# Fitting an antibody to a helix-turn-helix protein

The surface this antibody covers is made of helices and adjoining loops, where charged and polar side chains lie among hydrophobic ones. It belongs to a helix-turn-helix protein from Chitinophagaceae.

Target: MNALQEEEILKEFGKKLQKLRKAKKLSIRNFAYAAELSVSYVQKLEAGLSNPSYTTLLKIIDTLSVDLNHFASEF

Starting antibody Fv: VH: EVKLLESGGGLVKPGGSLKLSCTASGILIIVRSISWVRQIPEKRLEWVASISADGTTYYPDSVAGRFTISRDNVRNILYLQMSSLRSEDTALYYCARLKVPGYWGQGTLVTVSS VL: DIVMTQAAFSNPVTLGTSASISCRSTKSLVYSDGITYLYWYLQKPGQSPQLLIYQVSERGSGVPNRFSSSGSGTDFTLRISRVEAEDVGVYYCAQELGNRSTFGGGTKLEIK

In silico complex, binder last:
Amino acid sequence: MNALQEEEILKEFGKKLQKLRKAKKLSIRNFAYAAELSVSYVQKLEAGLSNPSYTTLLKIIDTLSVDLNHFASEF
Amino acid sequence: EVKLLESGGGLVKPGGSLKLSCTASGILIIVRSISWVRQIPEKRLEWVASISADGTTYYPDSVAGRFTISRDNVRNILYLQMSSLRSEDTALYYCARLKVPGYWGQGTLVTVSS
Amino acid sequence: DIVMTQAAFSNPVTLGTSASISCRSTKSLVYSDGITYLYWYLQKPGQSPQLLIYQVSERGSGVPNRFSSSGSGTDFTLRISRVEAEDVGVYYCAQELGNRSTFGGGTKLEIK
């Protein structure tokens, strides 16, 4: 595993997160509140600039009513 | 669909103890702020305990030292352990998420009477 | 603690007209993040409370747009346009700063 592979994975996660959030008609501010995350952290996640912890993932999937498989994908 | 179901209410004498349970489905309480709120019939709502997403607990002075909120992360169950019960603790006890999305159970009745 | 104050009754309203319910807090509900943590709940007869409004003006899931709320700092108003029979119940304002909550005494909406 190298930094380029990690960056690509995080960018994909961020794109999927943004797509799901927008499908639920949630602004970044309202999603951050519902997920109990900071606005700046959500922005970093959607930009692929932060690697979410497992507990962060649990907050996200619970808030969006999806499971982890929605974020597992192939390039 | 989120469901919160309280149980464990009943009749207890002053000075006694009771443990309430809230079974949750459709929401992961392990990473959520979840609360207990009580209501004396046809009177105001009173918050009595919260547990934050990081596990920190909060209580108003009226119950501090007598009530303990906790959760079973594996079973997705919230608890309220009540001790040193008084007649003014008689109420319908709701399990609730007071943030968004907001959810409330149907309540379990606790009656403290000699 | 922050005290939330409401009148116990609204003026009775005719179906299809508008109603307003006032709420006042003893301290500003604006938190350091710039967000105002004011909520409105409806408890219909025989039911549990349900979330109507969060953060002053945001409607909860499934709440019709005839419910709206405004206000600042310490003074807040819930407005219900085109009141329907199903709107009967007790409306509570609440603050939820810092994982601690206090509720107003509730305002009962009555239909003429």

All structures and outcomes here are predictions, with no binding measurements behind them. H: and L: mark the binder's heavy and light chains, each numbered sequentially, and unprefixed residues are the target's. Each candidate is compared with its parent, the best design so far. The starting design has no reliably modelled position on the target.

## H: leucine 28 to phenylalanine; L: isoleucine 35 to aspartate, tyrosine 37 to methionine

What does changing both CDR1 loops do?

Result: The ranking hardly moves, so the parent stays. H:Phe28 rests on Leu58, L:Met37 meets Tyr33, and L:Asp35 grazes Arg29 and Asn30, without clear benefit.

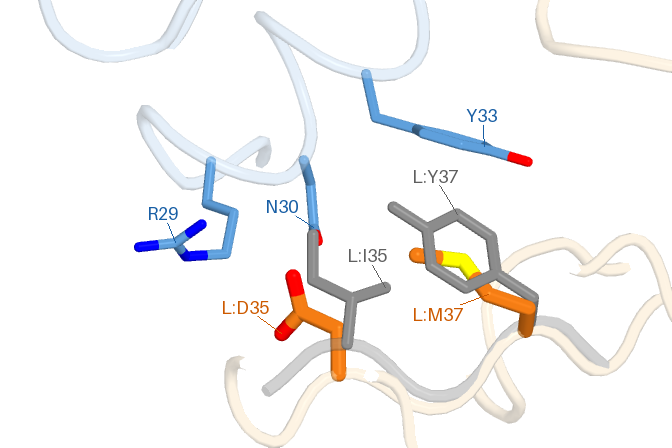
The mutations to L:Asp35 and L:Met37 near Arg29, Asn30 and Tyr33, with old side chains gray, new ones orange and the target blue. The close-ups each come from a single predicted structure, whose polar contacts are dashed; a bond that most other predictions lack is treated as absent in the text.

## H: lysine 99 to tyrosine; L: glutamate 58 to asparagine

Does removing charges from CDR-H3 and CDR-L2 matter?

Result: No real change is predicted. Placement remains uncertain, and neither mutation is kept.

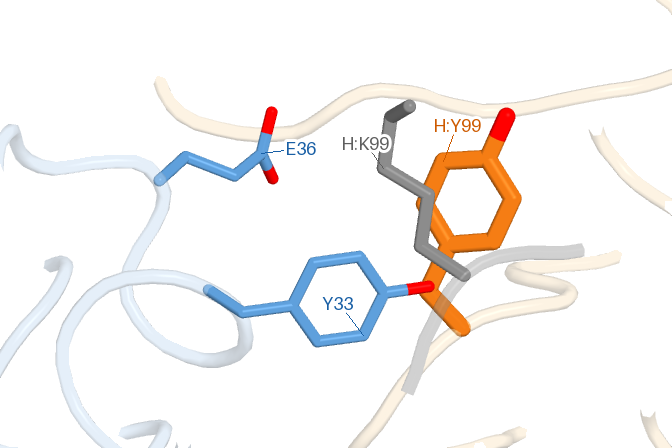
The mutation to H:Tyr99, with Tyr33 and Glu36.

## H: isoleucine 27 to asparagine; L: isoleucine 35 to arginine

How do polar replacements for two isoleucines fare?

Result: The candidate ranks higher and becomes the parent. L:Arg35 lies against Arg29 and Tyr33 and hydrogen-bonds to the Arg29 backbone despite their like charges. H:Asn27 only brushes Leu58, so the arginine may contribute more, though neither is tested alone.

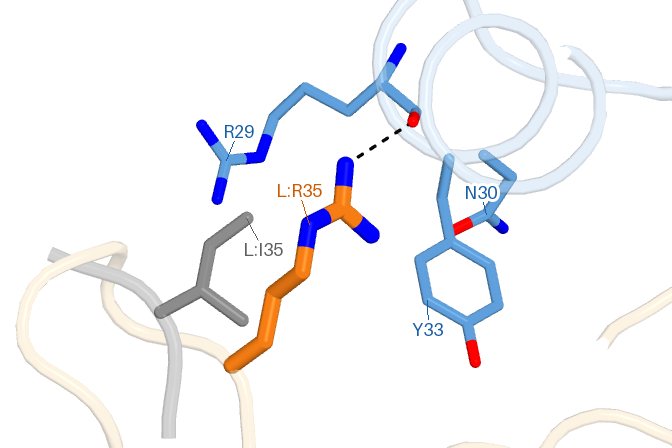
The mutation to L:Arg35, with Arg29, Asn30 and Tyr33.

## H: arginine 32 to asparagine, alanine 53 to serine; L: arginine 35 to isoleucine

What if two arginines go and CDR-H2 gains a hydroxyl?

Result: Binding is predicted to weaken greatly, and the parent stays. There, H:Arg32 forms salt bridges with Glu36 and Asp62, H:Ala53 skims Glu36, and L:Arg35 bonds to Arg29. The candidate cannot be placed reliably, perhaps because both arginines leave together.

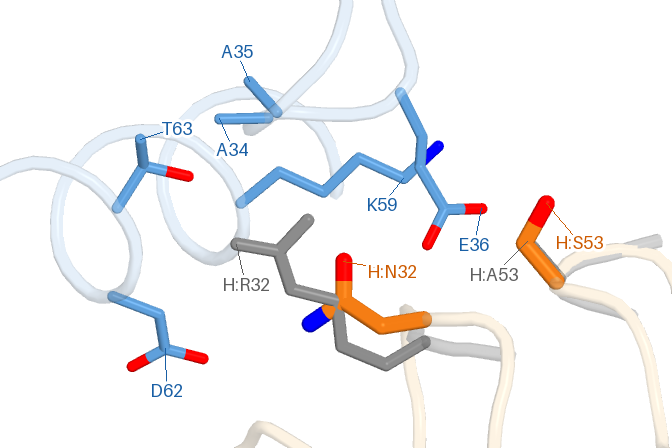
The mutations to H:Asn32 and H:Ser53, with Glu36, Lys59 and Asp62.

## H: arginine 97 to phenylalanine; L: tyrosine 37 to arginine

What comes of trading a charge and a ring between chains?

Result: The pair is expected to hurt and is dropped. H:Phe97 loses the arginine's salt bridge to Glu36 and finds no stable partner, while L:Arg37 grazes Tyr33 as the tyrosine did. H:Arg32 also loses its Glu36 bridge, and these losses probably outweigh new hydrogen bonds to Asp62.

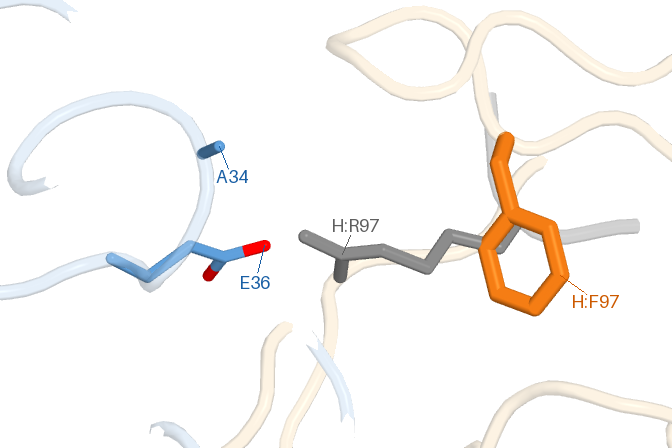
The mutation to H:Phe97, with Ala34 and Glu36.

## L: tyrosine 54 to glutamate, glutamine 55 to histidine

How does the edge of CDR-L2 respond?

Result: This candidate ranks lower and is set aside. Both original residues rest against Tyr33, and no dependable pose emerges after their replacement. A carboxylate may suit that aromatic surface poorly, but the histidine could also be responsible.

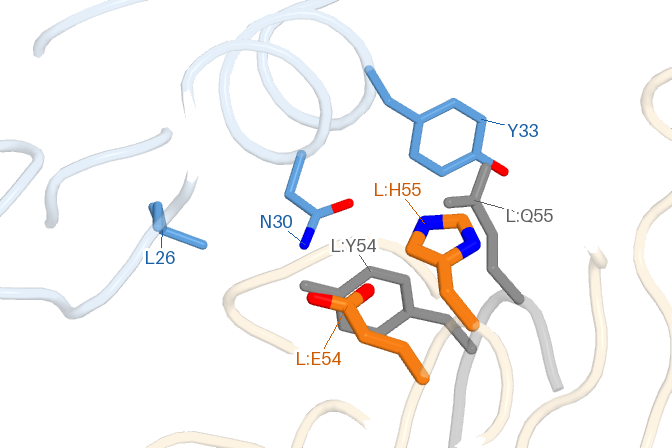
The mutations to L:Glu54 and L:His55, with Leu26, Asn30 and Tyr33.

## H: valine 31 to isoleucine, arginine 32 to alanine

What if one CDR-H1 residue grows while its neighbor shrinks?

Result: The change is predicted to be damaging, so the parent stands. H:Val31 had nestled against Thr55, Leu58 and Lys59, but placement is now uncertain. A plausible cause is that alanine replaces none of the bonds of H:Arg32.

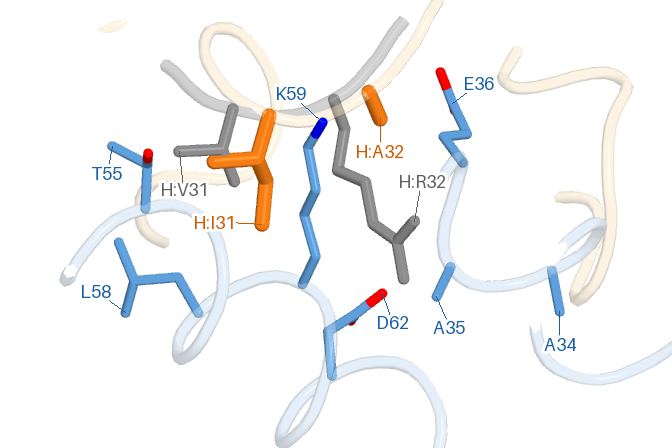
The mutations to H:Ile31 and H:Ala32, with Glu36, Leu58, Lys59 and Asp62.

## H: serine 33 to lysine, tyrosine 103 to histidine; L: arginine 35 to methionine

What follows from altering three loops at once?

Result: The ranking falls steeply, and nothing is kept. The original residues hydrogen-bond to Glu36, Asp62 and the Arg29 backbone, respectively. Without a trustworthy new pose, the blame cannot be divided.

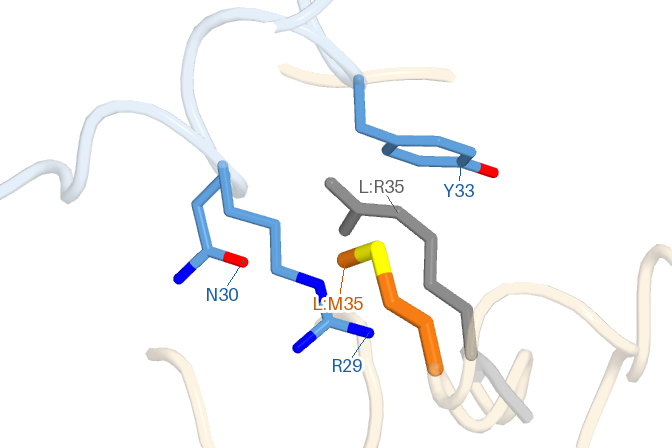
The mutation to L:Met35, with Arg29, Asn30 and Tyr33.

## H: lysine 99 to arginine, valine 100 to proline

How does CDR-H3 take a different cation and a constrained backbone?

Result: The pair is predicted to strengthen binding and is carried forward. Where lysine only skimmed Tyr33 and Glu36, H:Arg99 hydrogen-bonds to the Tyr33 side chain and backbone and forms a salt bridge with Glu36. Its broad guanidinium group can serve several partners. H:Pro100 keeps valine's contacts with Tyr33 and Ala34 and may steady the loop.

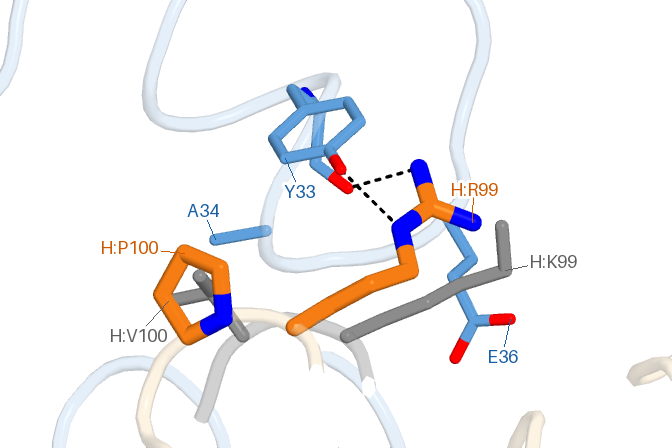
The mutations to H:Arg99 and H:Pro100, with Tyr33, Ala34 and Glu36.

## H: valine 31 to isoleucine, tyrosine 103 to arginine

Do extra bulk and positive charge make a difference?

Result: They are predicted to be merely tolerated, and the parent stays. H:Arg103 turns a glancing contact with Asp62 into a salt bridge. However, H:Ile31 loses Thr55 and H:Arg97 stops packing against Glu36, possibly offsetting the gain.

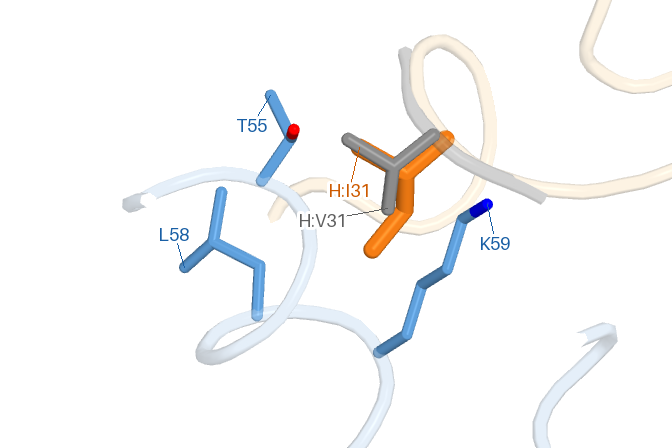
The mutation to H:Ile31, with Thr55, Leu58 and Lys59.

## H: valine 31 to tryptophan, arginine 32 to histidine; L: glutamate 58 to histidine

How do three aromatic side chains fare?

Result: They are expected to hurt badly and are discarded. H:Trp31 and L:His58 keep their predecessors' partners, and H:His32 hydrogen-bonds to Asp62. Yet Glu36 loses its salt bridges to H:32, H:Arg97 and H:Arg99, the likeliest explanation.

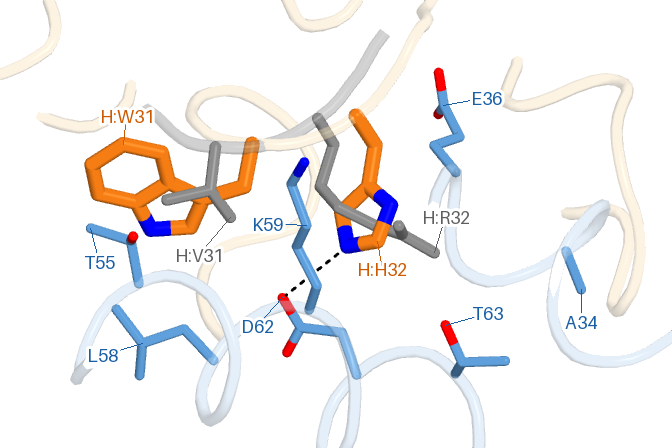
The mutations to H:Trp31 and H:His32, with Glu36, Leu58, Lys59 and Asp62.

## H: isoleucine 30 to phenylalanine, arginine 32 to asparagine, tyrosine 103 to arginine

What if a positive charge moves from CDR-H1 to CDR-H3?

Result: The combination is predicted to be advantageous and becomes the parent. H:Asn32 trades salt bridges for hydrogen bonds to Lys59 and Asp62. H:Arg103 pairs with Asp62 and bonds to Ser65, both of which tyrosine only brushed, while H:Arg97 gains Asp62 and Thr63. H:Phe30 makes no lasting contact. This added support for Asp62 may explain why H:Asn32, earlier part of a losing candidate, is acceptable here.

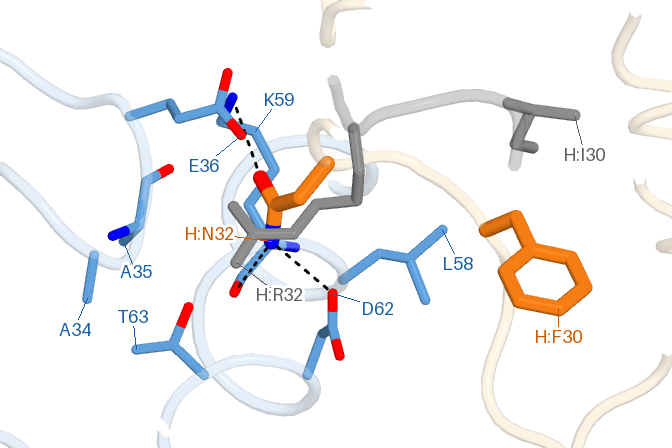
The mutations to H:Phe30 and H:Asn32, with Glu36, Leu58, Lys59 and Asp62.

## H: isoleucine 29 to tyrosine, asparagine 32 to leucine

How does CDR-H1 respond to a ring and a nonpolar branch?

Result: The candidate ranks level with the parent, which stays. H:Tyr29 keeps the Leu58 contact. H:Leu32 gives up hydrogen bonds but fits against Ala35, Glu36, Lys59 and Asp62, apparently an even exchange.

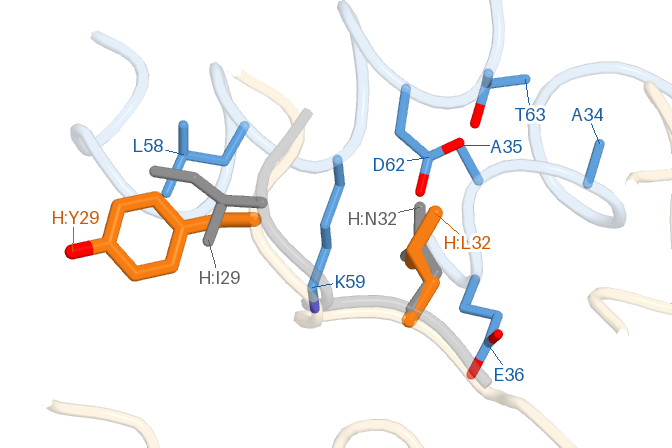
The mutations to H:Tyr29 and H:Leu32, with Glu36, Leu58, Lys59 and Asp62.

## H: leucine 28 to tyrosine; L: arginine 35 to alanine, tyrosine 54 to leucine

What if the heavy chain gains bulk while the light chain sheds it?

Result: Predicted binding is essentially unchanged, and the mutations are not kept. H:Tyr28 adds a hydrogen bond to Asp62, L:Ala35 touches Arg29 without the backbone bond, and L:Leu54 loosens the Asn30 contact. L:Arg35 thus seems dispensable in this setting.

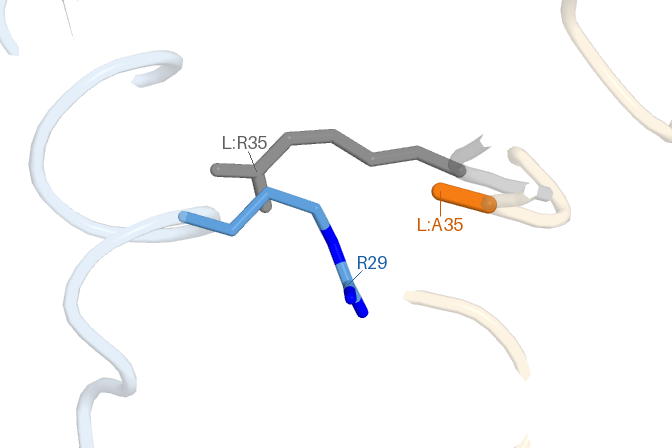
The mutation to L:Ala35, with Arg29.

## H: isoleucine 29 to leucine, alanine 53 to threonine; L: tyrosine 39 to phenylalanine

What do three modest substitutions do?

Result: Together they are expected to help, and all are kept. Where alanine scarcely reached, H:Thr53 presses against Glu36 and Lys59 and hydrogen-bonds to the latter. H:Leu29 retains Leu58, and L:Phe39 still meets Tyr33, minus a hydrogen bond. The threonine's fit and a renewed salt bridge from H:Arg99 to Glu36 may account for the gain.

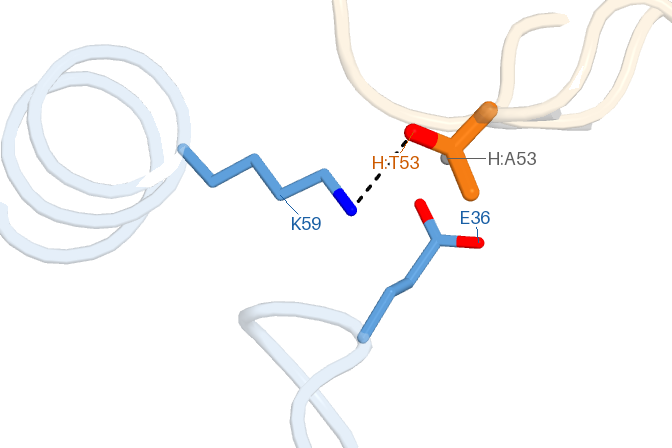
The mutation to H:Thr53, with Glu36 and Lys59.

## What this target wants

That last candidate is the best overall, ranking far above the start.

Final design: VH: EVKLLESGGGLVKPGGSLKLSCTASGNLLFVNSISWVRQIPEKRLEWVASISTDGTTYYPDSVAGRFTISRDNVRNILYLQMSSLRSEDTALYYCARLRPPGRWGQGTLVTVSS VL: DIVMTQAAFSNPVTLGTSASISCRSTKSLVYSDGRTYLFWYLQKPGQSPQLLIYQVSERGSGVPNRFSSSGSGTDFTLRISRVEAEDVGVYYCAQELGNRSTFGGGTKLEIK

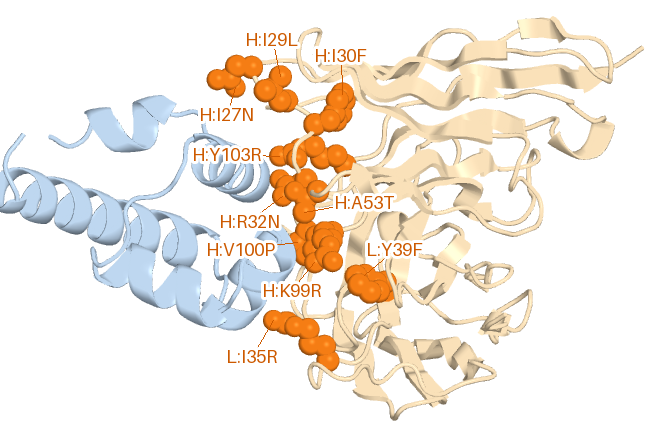
The final complex, with the target pale blue, the binder pale orange and mutated side chains as orange spheres.

The predictions favor a positive CDR-H3 facing the target's two acids, with H:Arg99 at Glu36 and H:Arg97 and H:Arg103 at Asp62. Small hydroxyl residues add hydrogen bonds, H:Ser33 to Glu36 and H:Thr53 to Lys59.

They also favor surrounding Tyr33 with rings, from H:Pro100, L:Tyr37, L:Phe39 and L:Tyr54, and covering Leu58 with nonpolar side chains such as H:Leu29 and H:Val31. Once the CDR-H3 arginines are present, H:32 appears to accept asparagine or leucine, and L:35 arginine or alanine.

The models disfavor stripping Glu36 of its positive partners or removing several hydrogen bonds without replacement. An acid at L:54 and lysine at H:33 also deserve caution, though each appears only alongside other mutations.